The target is a DUF218 domain-containing protein from Paracoccaceae.

Here is its sequence: MTPYVIVLGAAVWPGGVASPTLARRASHAAALALQTGGTVITTGGLGKHPPTEAAVAAAICAGLGVPGDRILTEVLSTTTYENLANAKRLMPAGATAVIVTDYYHLPRARLTAWALGINATGSFPRGGLRQTPLHRHLRQVLREALALPVYAVRLALGRHPKD

And here is the starting nanobody: EVQLVESGGGLVQPGGSLRLSCAASGFDIEFAFMSWVRQAPGKGLEWIGRIFFESPPLYNPSLQSLVTISRDNSKNTLYLQMNSLRAEDTATYYCARRLPYVGEFDYWGQGTTVTVSS

Structure prediction before any mutation:
Amino acid sequence: MTPYVIVLGAAVWPGGVASPTLARRASHAAALALQTGGTVITTGGLGKHPPTEAAVAAAICAGLGVPGDRILTEVLSTTTYENLANAKRLMPAGATAVIVTDYYHLPRARLTAWALGINATGSFPRGGLRQTPLHRHLRQVLREALALPVYAVRLALGRHPKD
Amino acid sequence: EVQLVESGGGLVQPGGSLRLSCAASGFDIEFAFMSWVRQAPGKGLEWIGRIFFESPPLYNPSLQSLVTISRDNSKNTLYLQMNSLRAEDTATYYCARRLPYVGEFDYWGQGTTVTVSS
Repeated sequence: MTPYVIVLGAAVWPGGVASPTLARRASHAAALALQTGGTVITTGGLGKHPPTEAAVAAAICAGLGVPGDRILTEVLSTTTYENLANAKRLMPAGATAVIVTDYYHLPRARLTAWALGINATGSFPRGGLRQTPLHRHLRQVLREALALPVYAVRLALGRHPKD
Repeated sequence: EVQLVESGGGLVQPGGSLRLSCAASGFDIEFAFMSWVRQAPGKGLEWIGRIFFESPPLYNPSLQSLVTISRDNSKNTLYLQMNSLRAEDTATYYCARRLPYVGEFDYWGQGTTVTVSS
């Protein structure tokens, strides 16, 4: 069975322009879907600027050549947990997935998928890593390292973690 | 304000090569689908190809062997390299922008004319 490709949302800039993070994630997901024949699920609701993160990611995947019948959108999620929970509802039972997000976010995303019973691996775009200043890498890694134990505890207690 | 300005057109002999430029302002071309489109005299528009972000360019299959699209993000400039030019490549060449969520090109340059003639 060909895995689904779940794209976690990221910021949309003014004028409906994907942030670099969202563009990297969506482009990576499109490449995987084109390579494997898989279906892309884009996730993420309305942020500071319209349209929804999922809509922008879907448009990128379509523009890169993923057929429309292999793109599903989930436009209501606002947290990592919601992204994955809502994506799960769009998949058939027993389907496998590849979660596409940034490298520093994958541990929390995979933990969340595991807690939701999603059979998933992770994949991250490698573009832009050398161009990103070290302090931004460290900030993101530290933020995720601090968030991961909190997420783990809340998931273990059956609560919906907030991002 | 969004502007697209093409340059580099002119007269070239058959078999020759030419590089066109499209200088963009008012937005970052990296995060838009940037296309080259041409229109031969008396003919309709013919899409040449597009480039987006870090993905490889996609080309019209009928033109793929003749053209190369590239981009210099630091100069916010899109390029079209054309080789082995023929008389049928005589056209006005436009660059055009499409944002991912918009289904059509929202900004066009004024075009640069390429004439392939002996």

All structures and binding effects here are predictions, drawn from evaluating modelled interfaces rather than from measurement.

Our first candidate, L99I, is predicted to weaken binding. In the starting design, this CDR3 leucine only grazes the target's G15. With isoleucine, the nanobody cannot be placed reliably on the target, so we have no new contacts to explain the loss. The starting design remains the parent, meaning the best design so far.

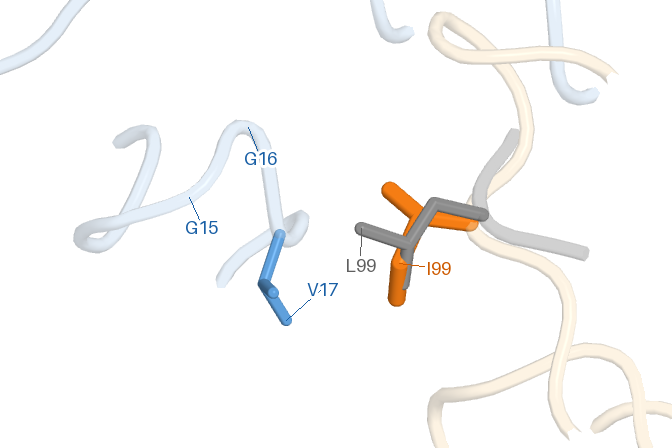
L99I beside target G15, G16 and V17, with the old side chain in gray, the new one in orange and the target's residues in blue. Here and below, any dashes link polar atoms that lie close in one sampled model; the description keeps to bonds found in a majority of the models.

Next comes F53W+P100V, and predicted binding weakens. In the parent, F53 in CDR2 rests against target A23 and R24, while P100 in CDR3 lies against target A59 and I60. The replacements may fit poorly against these helical residues, but there is no dependable pose to inspect, and we cannot separate their effects. We keep neither.

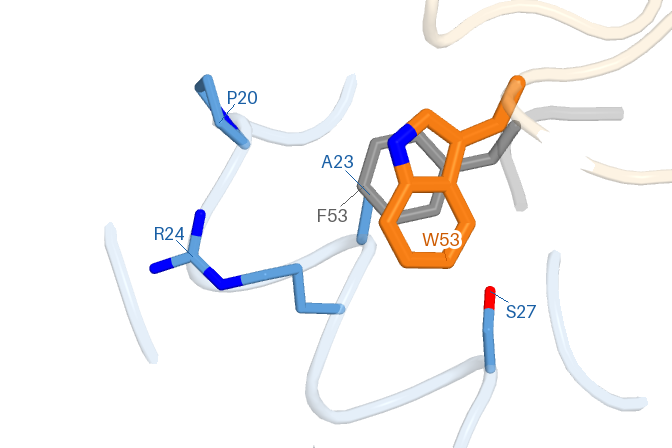
F53W with target P20, A23, R24 and S27.

F52Y, in CDR2, is predicted to strengthen binding. Tyrosine adds a hydroxyl to the ring and covers the same hydrophobic target residues, I60 and L64. The differences appear nearby: binder F31 now reaches target W13 and V17, and binder F53 reaches target P20. The benefit may therefore come from a small change in how the loops settle. This candidate becomes the parent.

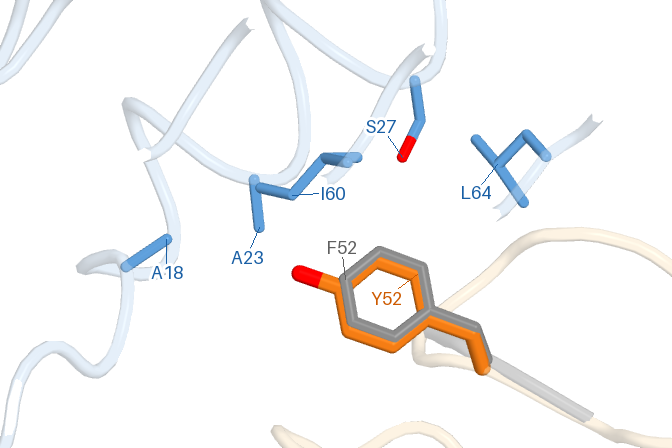
F52Y among target A18, A23, S27, I60 and L64.

Now take F53Y+R98F+Y101V, which is predicted to strengthen binding greatly. Binder F53 lay against target P20, A23 and R24; tyrosine instead contacts R24 and S27 and forms a hydrogen bond to R24. In CDR3, Y101 touched target G16 and P51, and the smaller valine keeps those while reaching the helical A55, V56 and A59, which suggests a snugger nonpolar fit. Binder position 98 has no lasting contact before or after.

Around these mutations, binder F31 trades target W13 and V17 for A23 and R24, binder L99 picks up target V17, and binder R50 comes away from target L64. Positions 53 and 101 look like the contributors, although this candidate cannot apportion the credit. All three mutations go forward.

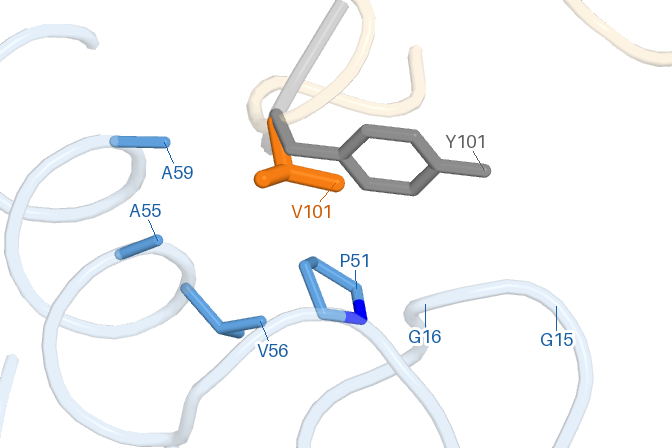
Y101V with target G15, G16, P51, A55, V56 and A59.

With Y52F, a return to phenylalanine, binding is predicted to strengthen. Either ring sits on target I60 and L64, so the contacts do not tell us why. Notice that the preference has reversed: the value of the hydroxyl apparently depends on the rest of the binder, perhaps including the neighboring Y53. The parent now carries F52 again.

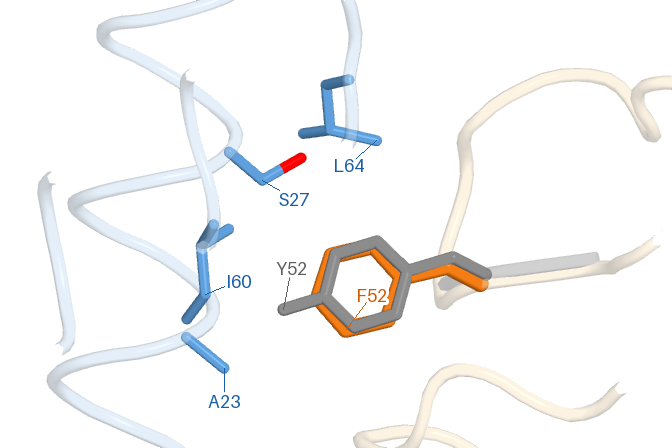
Y52F beside target A23, S27, I60 and L64.

The candidate D28T+F52Y is predicted to weaken binding sharply. Position 28 in CDR1 makes no consistent contact as either residue, and Y52 still covers target I60 and L64. Farther off, however, binder V101 loses target P51 and A55. Tyrosine at 52 is already disfavored in this background, and the larger drop hints that D28T adds an indirect cost. The parent stands.

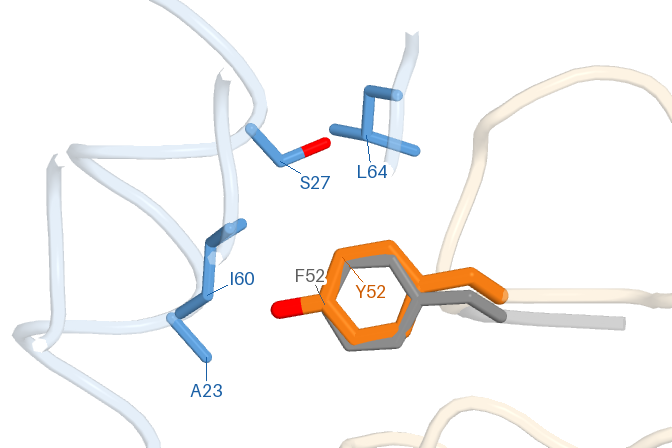
F52Y with target A23, S27, I60 and L64.

For F52Y+V101Y+E104A, the prediction is much weaker binding. Binder position 52 keeps its partners, and position 104 in CDR3 has no stable ones either way. The visible loss is at binder position 101, where tyrosine holds target P51 and A55 but gives up G16, V56 and A59. That is a plausible contributor, though the mutations come together. We discard the set.

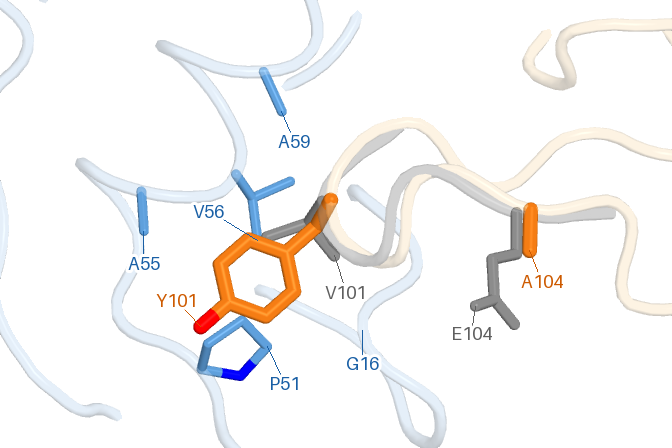
V101Y and E104A, shown with target G16, P51, A55, V56 and A59.

V101Y on its own is predicted to weaken binding. Again the tyrosine retains only target P51 and A55, and binder L99 also loses target V17. The large ring seems unable to settle where the compact valine does. Because the decline is milder than with the triple mutation, F52Y, E104A or both probably added to that loss. Valine stays.

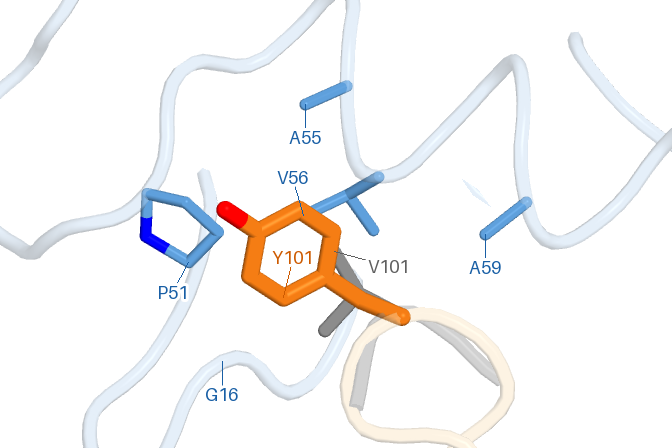
V101Y among target G16, P51, A55, V56 and A59.

Back in CDR2, F52V is predicted to weaken binding severely. The nanobody adopts a different pose, in which position 52 has left target I60 and L64 and touches target P51. Valine is hydrophobic too, so I infer that this site also needs the reach and broad face of a ring. We retain F52.

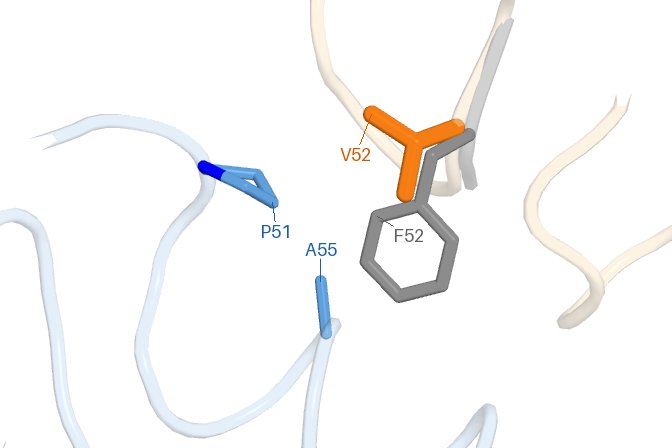
F52V near target P51 and A55, with the old binder laid onto the new pose.

When the mutation is V101T, predicted binding weakens. Threonine has nearly the shape of valine, with a hydroxyl replacing a methyl group. It keeps target V56 and A59 but loses G16, P51 and A55, and binder L99 slips off target V17. Together with the tyrosine result, this suggests that position 101 should be both compact and nonpolar. The parent is unchanged.

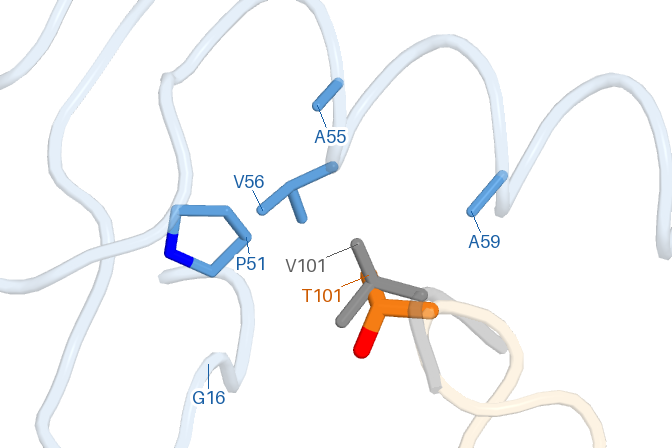
V101T with target G16, P51, A55, V56 and A59.

Consider F31Q+Y53E+L99Q, which is predicted to weaken binding by a wide margin. In the parent, F31 in CDR1 covers target P20, A23 and R24, Y53 hydrogen-bonds to target R24, and L99 leans on target V17. The candidate puts polar or charged side chains at all these positions and yields no trustworthy pose. You might expect glutamate to pair with the target's arginine, but any such attraction seems too little to replace the lost aromatic and aliphatic surface. We cannot single out one mutation, and none is kept.

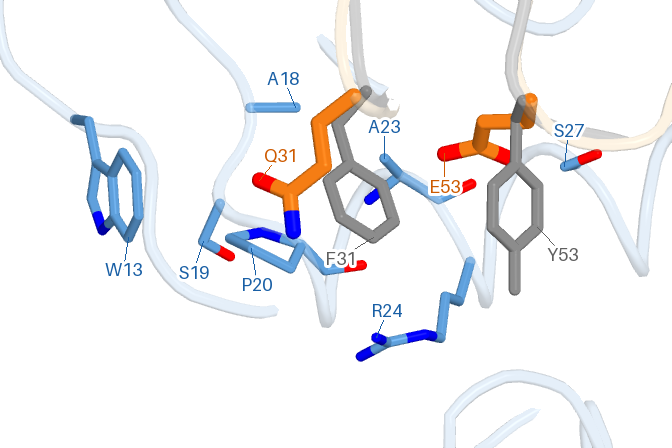
Y53E and F31Q near target P20, A23, R24 and S27, with the variant laid onto the earlier design's pose.

With F31Y+Y53F+P100V, modelled binding weakens greatly. Binder Y31 keeps target P20 and A23 but loses R24. Binder F53 still touches target R24 and S27, but has no hydroxyl for the hydrogen bond. In CDR3, V100 adds target I60 to the proline's contact with A59, while its neighbor V101 loses target A55 and A59. These conservative changes may together loosen both patches, and we stay with the parent.

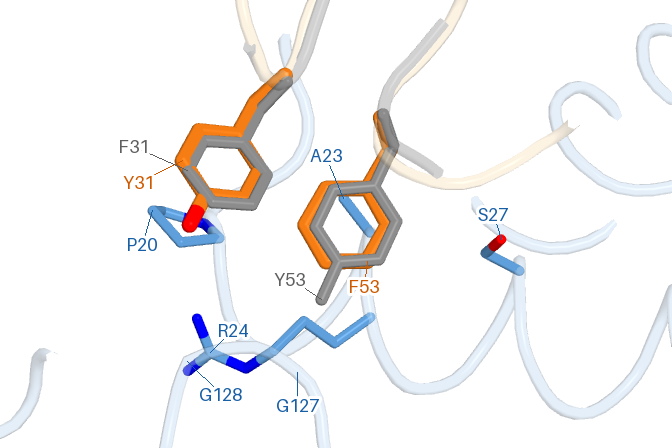
F31Y and Y53F with target P20, A23, R24, S27, G127 and G128.

The pair S55A+V102K is predicted to strengthen binding. In CDR2, S55 brushes target S27 and L64, whereas alanine brushes only L64. In CDR3, V102 has no persistent contact, and lysine just reaches target G15. Such marginal contacts do not explain the gain or tell us which mutation supplies it. Both enter the parent.

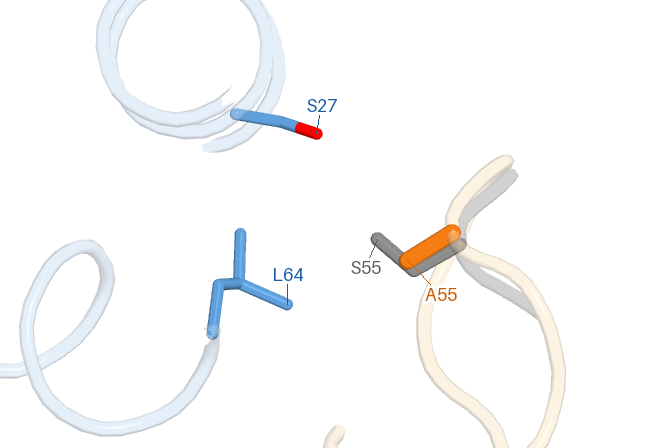
S55A beside target S27 and L64.

F52N brings a large predicted weakening of binding. As with valine, the pose changes, and binder position 52 ends up at target P51, away from I60 and L64. A small polar amide is a poor match for those aliphatic side chains, which supports the idea that a ring here helps hold the nanobody in place. F52 remains.

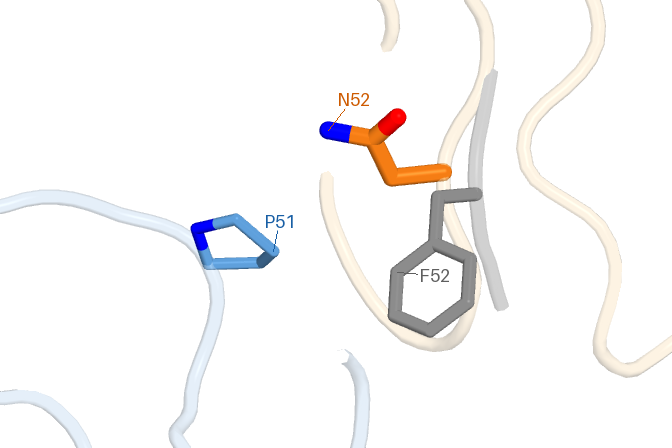
F52N near target P51, with the old binder superimposed on the new pose.

Now we have Y53F+P100G+V101Y, for which binding is expected to weaken substantially. Binder position 53 loses its hydrogen bond to target R24. Glycine barely reaches target A59, where proline was seated, and may also make CDR3 more flexible. Binder Y101 keeps only target G16 and P51, and binder L99 loses target V17. Several losses coincide, so their shares are uncertain, and we keep the parent.

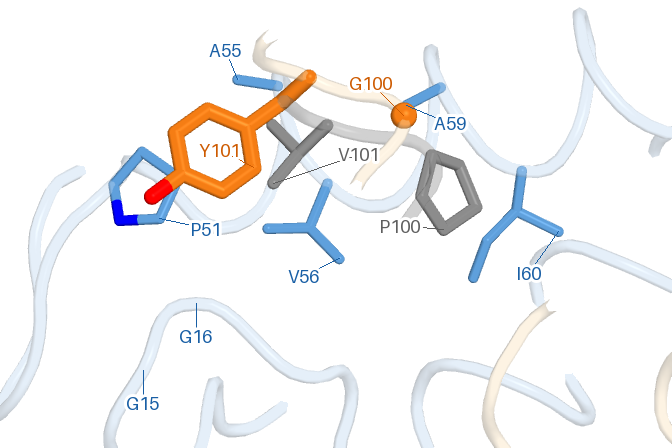
V101Y and P100G with target G15, G16, P51, A55, V56, A59 and I60.

L99H is predicted to leave binding about the same. Leucine rests on target V17, while histidine touches target G16 and hydrogen-bonds to the backbone of target G15. Meanwhile, binder V101 loses target G16 and A55. The new bond and the lost packing may roughly cancel, a reminder that adding a hydrogen bond need not improve a design. The parent keeps its leucine.

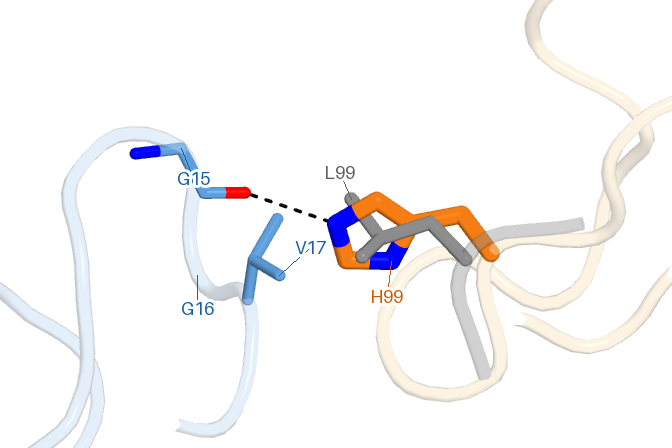
L99H beside target G15, G16 and V17.

The candidate F31W+R50I is predicted to weaken binding greatly. In the parent, R50 in CDR2 donates a hydrogen bond to the backbone of target G63; the isoleucine side chain cannot do that and finds no lasting partner. The pose also changes, taking binder position 31 from target P20, A23 and R24 to A58, A62, G68, I71 and T73. The bulkier ring, the missing bond or both could be responsible. Neither mutation is kept.

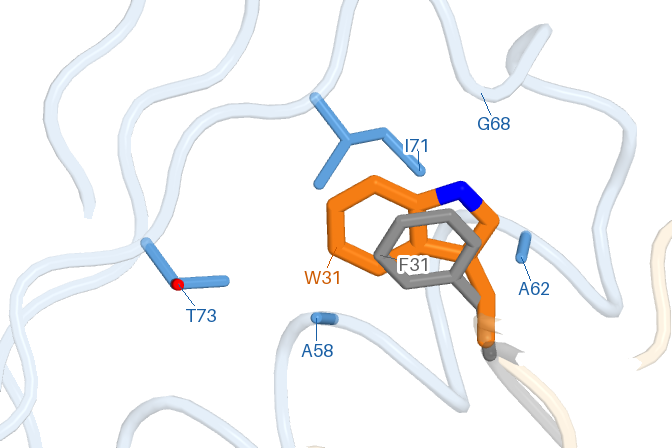
F31W with target A58, A62, G68, I71 and T73, with the old binder laid onto the new pose.

The best design overall is therefore F53Y+S55A+R98F+Y101V+V102K. It is predicted to bind far more strongly than the starting nanobody, and its interface is modelled with confidence.

Here is its sequence: EVQLVESGGGLVQPGGSLRLSCAASGFDIEFAFMSWVRQAPGKGLEWIGRIFYEAPPLYNPSLQSLVTISRDNSKNTLYLQMNSLRAEDTATYYCARFLPVKGEFDYWGQGTTVTVSS

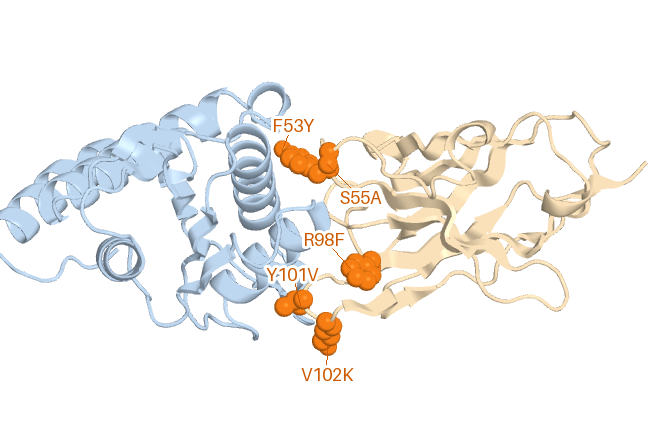
The whole final complex, with the target in pale blue, the binder in pale orange and the side chains that differ from the start as orange spheres.

So what does this target want from a binder? The predictions favor a largely hydrophobic interface with well-placed hydrogen bonds. On the target helix bearing I60 and L64, they favor aromatic rings at binder positions 33 and 52, with binder R50 bonding to the backbone of target G63. The evidence is firmest at 52, where phenylalanine is preferred to tyrosine in the improved background; F33 is never varied, and R50 never alone. Around target R24, the favored arrangement has phenylalanine at binder position 31 and a hydrogen-bonding tyrosine at 53, although both conclusions rest on combined mutations.

In CDR3, the predictions favor a compact, nonpolar valine at 101, nestled among target G16, P51, A55, V56 and A59. Beside it, the best design retains proline at 100, and position 99 accepts leucine or histidine. Binder F98, A55 and K102 have little direct contact, and their individual worth is unresolved. The predictions argue against a small side chain at binder position 52, a bulky or polar one at 101, isoleucine at 99, and replacing the nonpolar surface at 31, 53 and 99 all at once.